Researcher: The target is large ribosomal subunit protein uL18 from Protochlamydia amoebophila.

Target sequence: MINQANKTAKLRVKRAVRVRKHLRGTGLKPRLCVVKSNSHIQAQLIDDETGTTLGGTATFAKEYRNTEFCKKNKASARKLGEQIAEIAKSKNIKEVVFDRGPFKYHGILAELANAARAGGLQF

Starting binder sequence: HDDDDDLSDEELEQYWRQFMDQIRGYIFFFGKGEDEKDLEKMLEERFKEYGGDPEKIAKRVFEKFKENFDKNKKEFKKDPEKVLLKLIDQ

In silico complex, binder last:
């Protein structure tokens, strides 16, 4: 019983790993990954070839925890977009592959993306 | 009941990529300090948000990850998918 459940879970993960084929970032053109939860937003610059995060920002980061930018809203999204563009600039990153995941494109995602573009990121 | 069996390949890929990116992000944001309690809290909140059978798999993997946290964190940086598959096999 337990052994069968583990085999099923392993097969599902192997399926997921096998079918993952698009949107990849590199060190020169990383993937800008934006994730929303119920309470927070995070943005990362990911090098999928090394599996590392080159830089990132989030509403739950210490610098925002006691500020107006600690919540999931448009103002915070704008601030994160500005910051991720500055982080990319400091690392000599000009272009990214934008990965919005399964999230609806409007509101918070649009604010973050627009602020990142205004800060000089190309995508 | 049989929600796991109804997941398409695209849905599974989307779920696991999202899970991997979240774990990577939490390790990045909390891995610079001694903030293991903050990391555990953020991960628990995220698992509560997902609900359902795909989250049962992710929750099981996370519990195993926590049993050897420092070792698994180090290995996760090198090869995240290998670590997850190994933890599922346990």
């Amino acid at each position: 019983m337990i052994n069968q459940a583990n085999k099923t879970a392993k097969l599902r993960v192997k399926r997921a790993v096998r079918v993952r084929k698009h949107l990849r970032g590199t060190g020169l053109k990383p993937r800008l990954c934006v994730v929303k939860s119920n309470s927070h937003i995070q943005a990362q610059l990911i090098d999928d070839e090394t599996g590392t995060t080159l830089g990132g920002t989030a509403t739950f980061a210490k610098e925002y925890r006691n500020t107006e930018f600690c919540k999931k809203n448009k103002a915070s999204a704008r601030k994160l977009g500005e910051q991720i563009a500055e982080i990319a600039k400091s690392k000599n990153i000009k272009e990214v592959v934008f990965d919005r995941g399964p999230f609806k494109y409007h509101g918070i995602l649009a604010e973050l993306a627009n602020a990142a573009r205004a800060g000089g990121l190309q995508f | 009941h049989d929600d796991d069996d109804d997941l398409s390949d695209e849905e599974l890929e989307q779920y696991w990529r999202q899970f991997m990116d979240q774990i990577r992000g939490y390790i990045f944001f909390f891995g610079k300090g001694e903030d293991e309690k903050d990391l555990e809290k953020m991960l628990e909140e995220r698992f509560k948000e997902y609900g359902g059978d795909p989250e049962k798999i992710a929750k099981r993997v996370f519990e195993k990850f926590k049993e050897n946290f420092d070792k698994n964190k180090k290995e996760f940086k090198k090869d995240p998918e290998k670590v997850l598959l190994k933890l599922i096999d346990q």

Modeller: All structures and outcomes here come from comparing computed predictions, not from measurements.

Researcher: Does Asp21Pro+Asp38Trp in the binder improve or worsen binding?

Modeller: It worsens predicted binding, so the starting design remains the reference. Binder Asp21, in helix 1, forms a salt bridge with target Arg31, while Asp38, in helix 2, has no steady partner. The mutant cannot be placed reliably on the target. Proline may disrupt helix 1, but its effect cannot be separated from the tryptophan's.

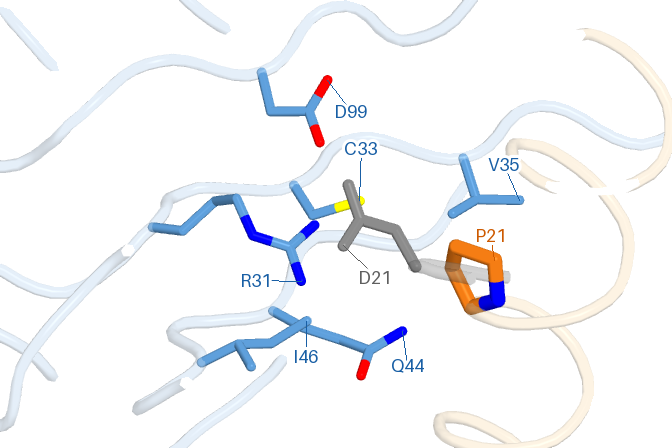
Asp21Pro, with the old side chain gray, the new one orange, and target residues including Arg31, Cys33 and Gln44 blue. Here and below, any dashes link polar atoms that lie close in one sampled model; some don't hold up in repeat predictions, and the text doesn't count them.

Researcher: Should I prioritize Lys48Glu when choosing which binders to make?

Modeller: Yes, predicted binding rises, and this becomes the reference. Neither side chain at this helix 2 position steadily touches the target. Elsewhere, binder Gly33, Glu34 and Asp38 gain contacts with target Lys62, Ala61 and Phe60, respectively. The benefit seems indirect, perhaps through a change in how helix 2 settles.

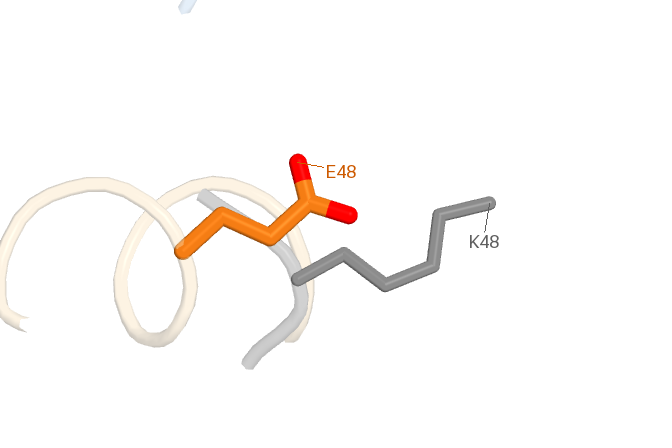
Lys48Glu, with no target residue close enough to draw.

Researcher: Does binding get worse or better with Gln14Arg+Gln18Asn?

Modeller: Better, the predictions say, and both mutations join the reference. In helix 1, Gln14 only grazes target Gly101 and Pro102, whereas arginine lies against both and hydrogen-bonds to the Gly101 backbone, despite the like charge of target Arg100 nearby. Asn18 keeps the glutamine's contact with target Pro102, adding Phe103 and a hydrogen bond to the Val34 backbone. The pose shifts too, and either mutation could be responsible.

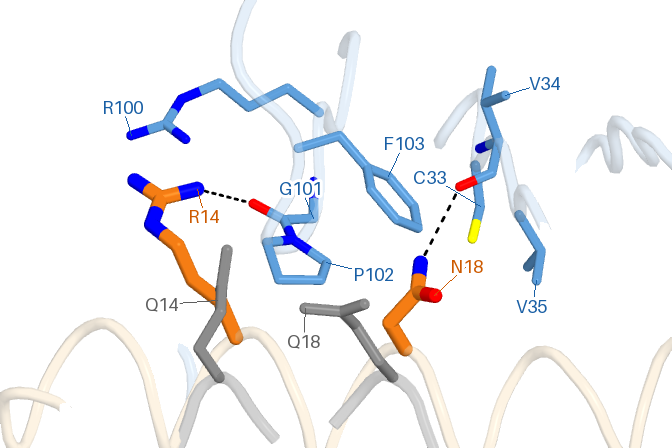
Gln14Arg+Gln18Asn, with target Val34, Arg100, Gly101, Pro102 and Phe103.

Researcher: Can you tell me whether Tyr15Phe improves or worsens binding?

Modeller: It worsens it in the predictions. Both rings at this helix 1 position merely brush target Pro102, so direct contact explains little. The lost hydroxyl may matter to the binder's own structure or its contact with water.

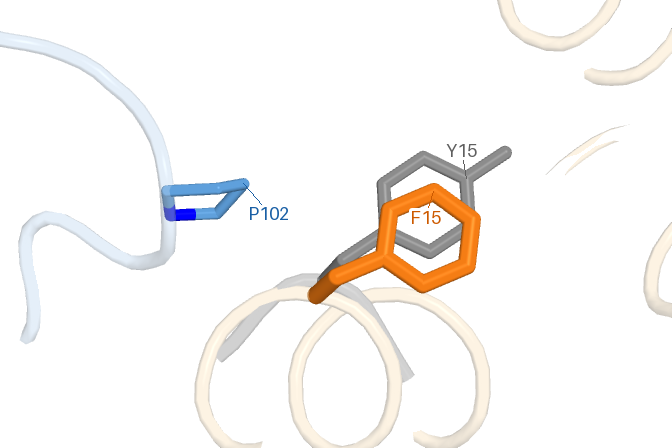
Tyr15Phe, with target Pro102.

Researcher: Should Leu12Tyr+Tyr15Asn be a priority?

Modeller: No, predicted binding falls sharply. Leu12, in helix 1, nestles against target Arg12, Val13 and Ala16; tyrosine keeps only the arginine contact, and the pose shifts. Binder position 15 still just skims target Pro102. The larger ring may fit poorly against the target helix, though losing binder Tyr15 could also contribute.

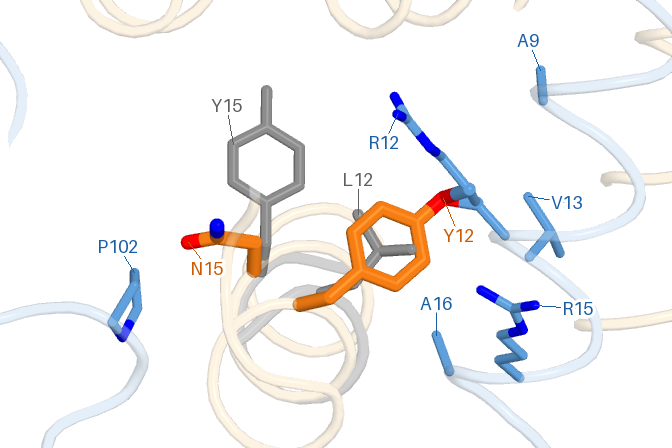
Leu12Tyr+Tyr15Asn, with target Arg12, Val13, Ala16 and Pro102.

Researcher: Is binding worse or better with Glu13Leu?

Modeller: Much worse, as modelled. Glu13, in helix 1, rests against target Ala16 and Val19, while leucine touches Val19 and His22. That modest change hardly explains the drop, though a negative charge may suit this arginine- and lysine-rich stretch of the target.

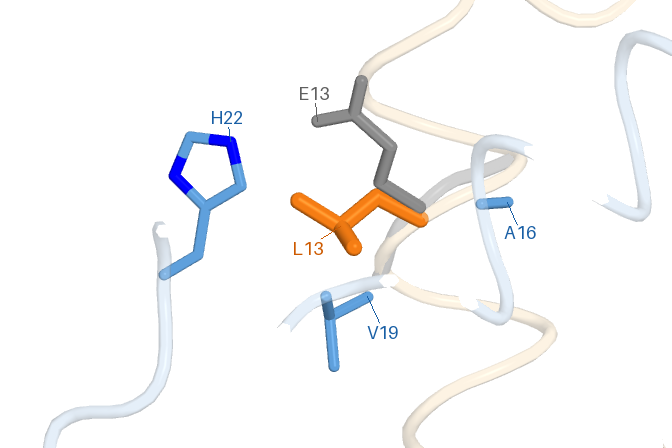
Glu13Leu, with target Ala16, Val19 and His22.

Researcher: Does Glu13Val+Arg17Pro improve or worsen binding?

Modeller: It greatly worsens predicted binding. Valine keeps the glutamate's contacts with target Ala16 and Val19. Proline, however, loses binder Arg17's salt bridges to target Asp48 and Asp99 and its hydrogen bond to the target Leu23 backbone, and may distort helix 1. That is a plausible cause, although the glutamate's charge disappears too.

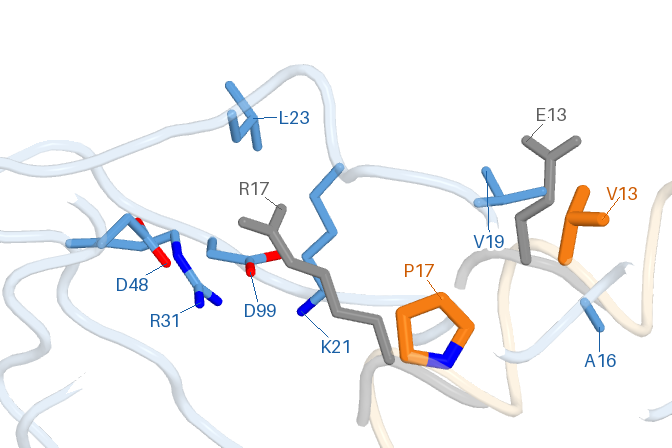
Glu13Val+Arg17Pro, with target Ala16, Val19, Leu23, Asp48 and Asp99.

Researcher: Should I prioritize making Ile88Asp?

Modeller: No, binding is expected to fall steeply. Ile88, in helix 5, lies against target Lys10 and Lys14. Aspartate holds no steady contact despite its complementary charge, and the pose moves. The site probably favors a hydrophobic partner for the lysines' long carbon chains.

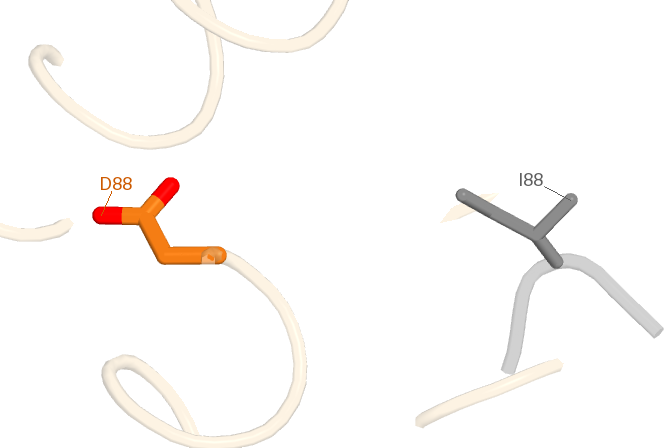
Ile88Asp, with the old binder laid onto the new pose and no target residue close enough to draw.

Researcher: Does binding get worse or better with Phe29Tyr+Asp35Ile?

Modeller: Far worse, by prediction. Phe29, in helix 1, sits against target Gln42, Gly56, Thr57, Ala58 and Phe60. Tyrosine hydrogen-bonds to the backbone of target residues 56 to 58, while loop position 35, previously without a steady partner, reaches target Phe60. But the pose shifts, and binder Leu7 and Asp9 lose target Arg12. The new contacts may come at the expense of the overall fit; neither mutation is isolated.

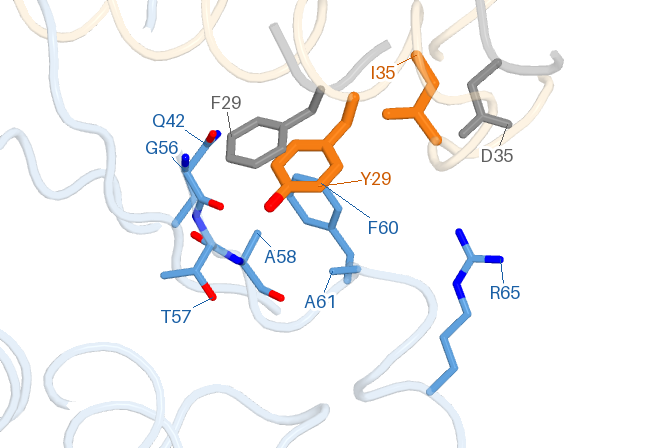
Phe29Tyr+Asp35Ile, with target Gln42, Gly56, Thr57, Ala58 and Phe60.

Researcher: Would Glu13Thr+Asp21Phe improve or worsen binding?

Modeller: It worsens computed binding. Threonine keeps target Val19 but loses Ala16. Phenylalanine retains target Cys33 and Ile46 and adds Val35, yet gives up the salt bridge to target Arg31. Extra hydrophobic contact apparently fails to make up for removing these acidic side chains from helix 1.

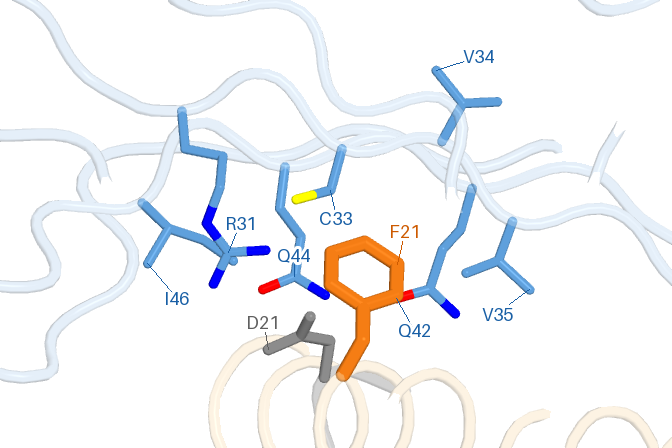
Asp21Phe, with target Arg31, Cys33, Val35, Gln44 and Ile46.

Researcher: Is Asn18Gln+Ile57Leu a design to prioritize?

Modeller: No, predicted binding drops a long way. The longer glutamine keeps the hydrogen bond to target Val34 but trades Phe103 for Val35. In helix 3, leucine keeps target Val13 while exchanging Ala9 for Lys10. Both mutations conserve chemistry, which suggests that exact shape matters at one or both sites.

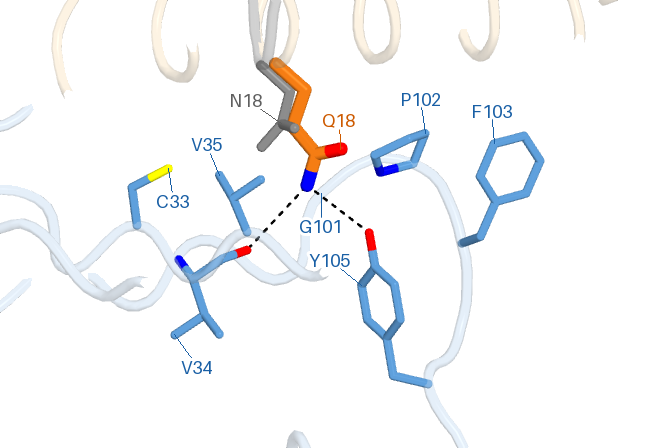
Asn18Gln, with target Val34, Val35, Pro102 and Phe103.

Researcher: Is binding worse or better with Tyr26Leu+Glu49Lys?

Modeller: It is predicted to be much worse. Tyr26, in helix 1, touches target Phe60, and leucine does not. Glu49, in helix 2, hydrogen-bonds to target Asn38 and Ser39, whereas lysine only grazes target Phe103 in a shifted pose. This design alone cannot show which mutation is costly.

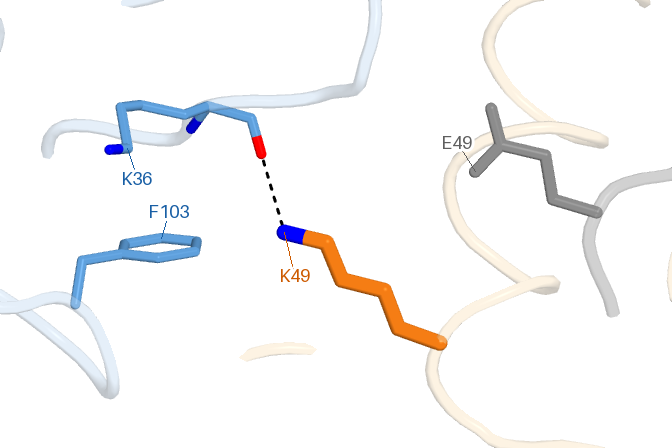
Glu49Lys, with the old binder laid onto the new pose beside target Lys36 and Phe103.

Researcher: Does Ile57Phe+Glu81Ile improve or worsen binding?

Modeller: It worsens modelled binding severely. Ile57 touches target Ala9 and Val13, and Glu81, in helix 5, touches target Val17. Neither replacement keeps a steady contact, and the pose changes. The ring may be too bulky beside this target helix, but either mutation could dislodge the binder.

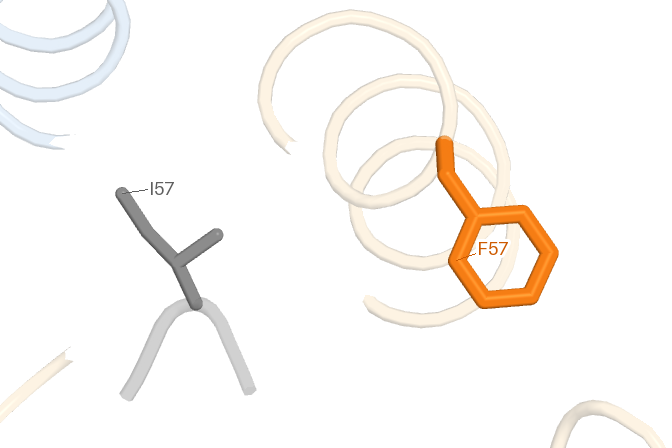
Ile57Phe, with the old binder laid onto the new pose and no target residue near enough to show.

Researcher: Should I prioritize Glu49Lys+Glu63Asp?

Modeller: Yes, predicted binding rises, and both mutations enter the reference. Local contacts don't explain it: Lys49 gives up the hydrogen bonds to target Asn38 and Ser39 and sits near the like-charged target Lys36, while position 63, in helix 3, has no steady partner either way. Elsewhere, the backbones of binder Gly25 and Gly33 gain hydrogen bonds to target Gln44 and Lys62, while binder Tyr26 and Phe30 leave target Phe60. Since lysine is tolerated here, Tyr26Leu looks the likelier problem in the earlier pairing.

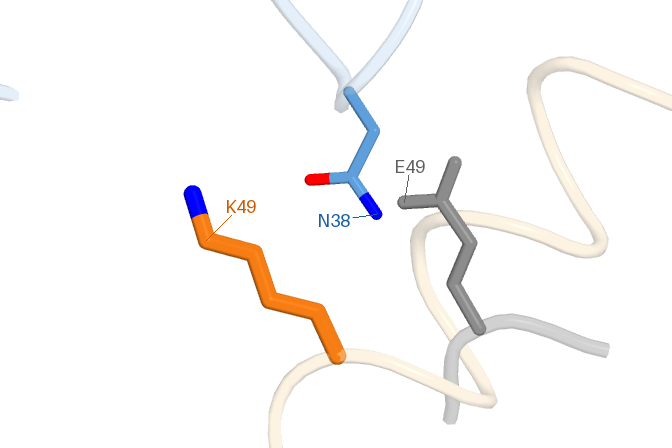
Glu49Lys, with the old binder laid onto the new pose beside target Asn38.

Researcher: Does binding get worse or better with Asn18His?

Modeller: Worse, according to the predictions. Histidine keeps target Pro102 and Phe103 and adds Val35, but loses the hydrogen bond to the target Val34 backbone. Glutamine keeps that bond but loses Phe103, so asparagine's short amide may be what allows both at once.

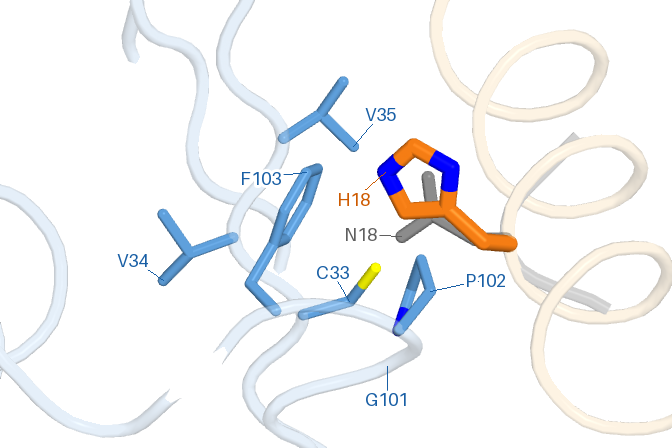
Asn18His, with target Val34, Val35, Pro102 and Phe103.

Researcher: Can you tell me whether Arg14Glu+Asn18Gln improves or worsens binding?

Modeller: It worsens predicted binding greatly. The pose shifts, and binder position 14 leaves target Gly101 and Pro102 for Val13, Ala16, Val17 and a salt bridge with Arg20. Gln18 loses the bond to target Val34 and makes only glancing contacts. The charge reversal may draw helix 1 toward a different basic patch, although it is not tested alone.

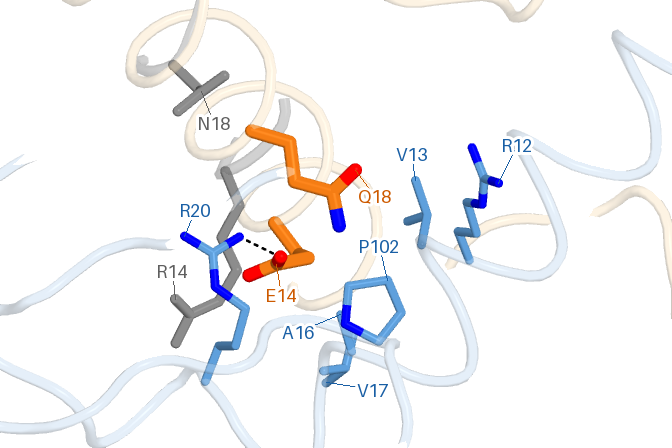
Arg14Glu+Asn18Gln, with the old binder laid onto the new pose beside target Val13, Ala16, Val17, Arg20 and Pro102.

Researcher: Should Ala58Gln+Lys66Ala be a priority?

Modeller: No, expected binding falls sharply. Neither helix 3 position steadily touches the target before or after, yet binder Gly25, Gly33 and Glu34 lose contacts with target Gln44, Lys62 and Ala61. A disturbance within the binder's fold is possible, but the cause is unclear.

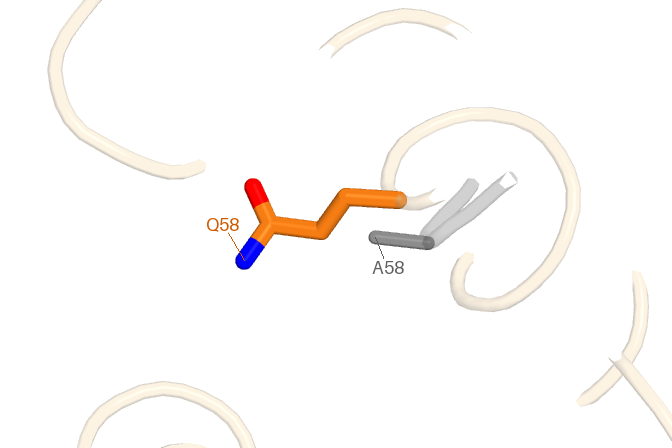
Ala58Gln, with no target residue close enough to draw.

Researcher: Is binding worse or better with Tyr26Ile?

Modeller: Far worse, as computed. Tyr26 has no steady target contact in this reference, and neither does isoleucine. Even so, the pose moves, and binder Asp9, Leu12 and Glu13 lose contacts with target Arg12 or Ala16. Together with the Tyr26Leu design, this suggests that tyrosine supports helix 1 in a way these aliphatic residues cannot.

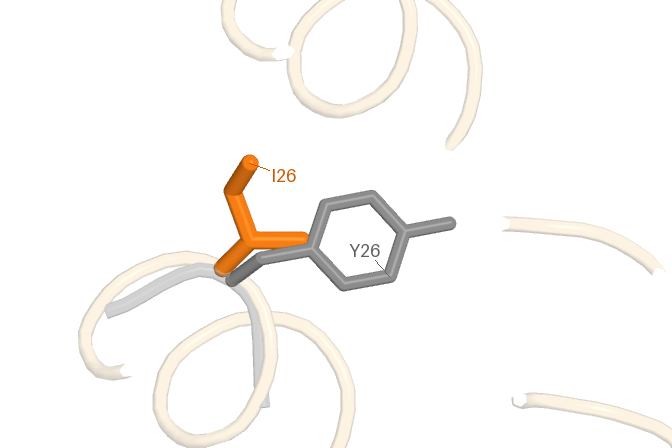
Tyr26Ile, with no target residue near enough to show.

Researcher: Does Ile57Val improve or worsen binding?

Modeller: It worsens predicted binding. Ile57 now touches target Ala9, Lys10 and Val13, while the shorter valine only brushes Val13. Binder Arg17 also loses its salt bridge to target Asp99. Isoleucine seems to offer the reach and shape this site needs, consistent with the paired designs carrying leucine or phenylalanine.

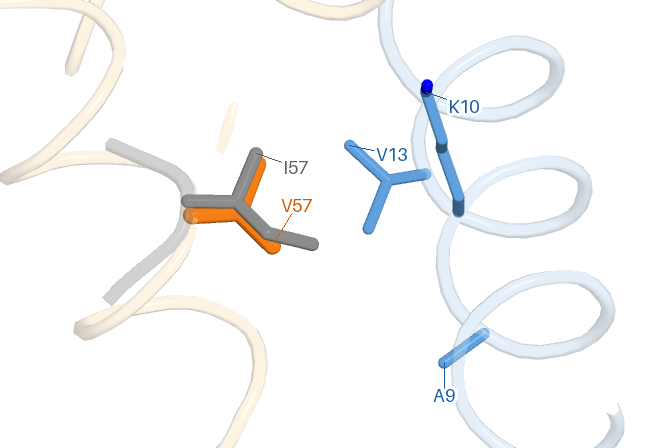
Ile57Val, with target Ala9, Lys10 and Val13.

Researcher: Which design is best overall?

Modeller: The one carrying Gln14Arg+Gln18Asn+Lys48Glu+Glu49Lys+Glu63Asp. It is predicted to bind far better than the start, with a confidently modelled interface.

Its sequence: HDDDDDLSDEELERYWRNFMDQIRGYIFFFGKGEDEKDLEKMLEERFEKYGGDPEKIAKRVFDKFKENFDKNKKEFKKDPEKVLLKLIDQ

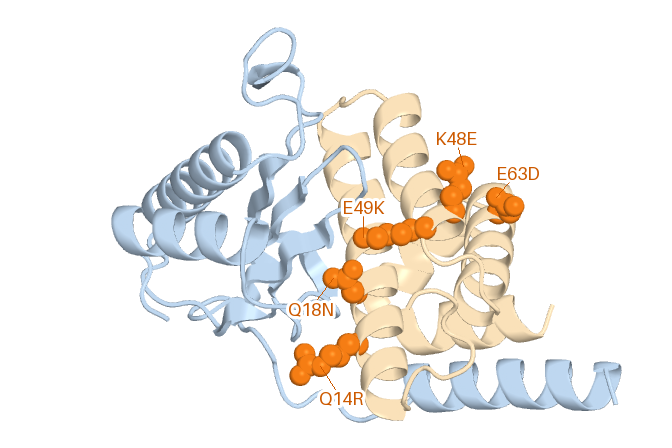
The whole final complex, with the target pale blue, the binder pale orange, and side chains that differ from the start as orange spheres.

Researcher: What does this target want from a binder?

Modeller: The predictions favor an interface carried mainly by helix 1. Binder Arg14 and the short amide of Asn18 hydrogen-bond to the target backbone at Gly101 and Val34. Charges are matched, with binder Arg17 facing target Asp48 and Asp99, and binder Asp21 facing target Arg31. Binder Phe29 supplies a nonpolar ring beside target Gly56 to Phe60. Several of these preferences rest on paired mutations, so they are less certain.

Along the target helix from Ala9 to Val17, the predictions favor well-fitted aliphatic side chains, namely binder Leu12, Ile57 and Ile88, alongside an acidic Glu13. They also favor keeping binder Tyr15, Tyr26 and Glu48, and Lys49 with Asp63, although direct contacts explain little there.

They argue against proline in helix 1, resizing the aliphatic contacts, and trading a salt bridge for bulk. Nor do they support replacing a hydrophobic residue with an acid simply because target lysines are near.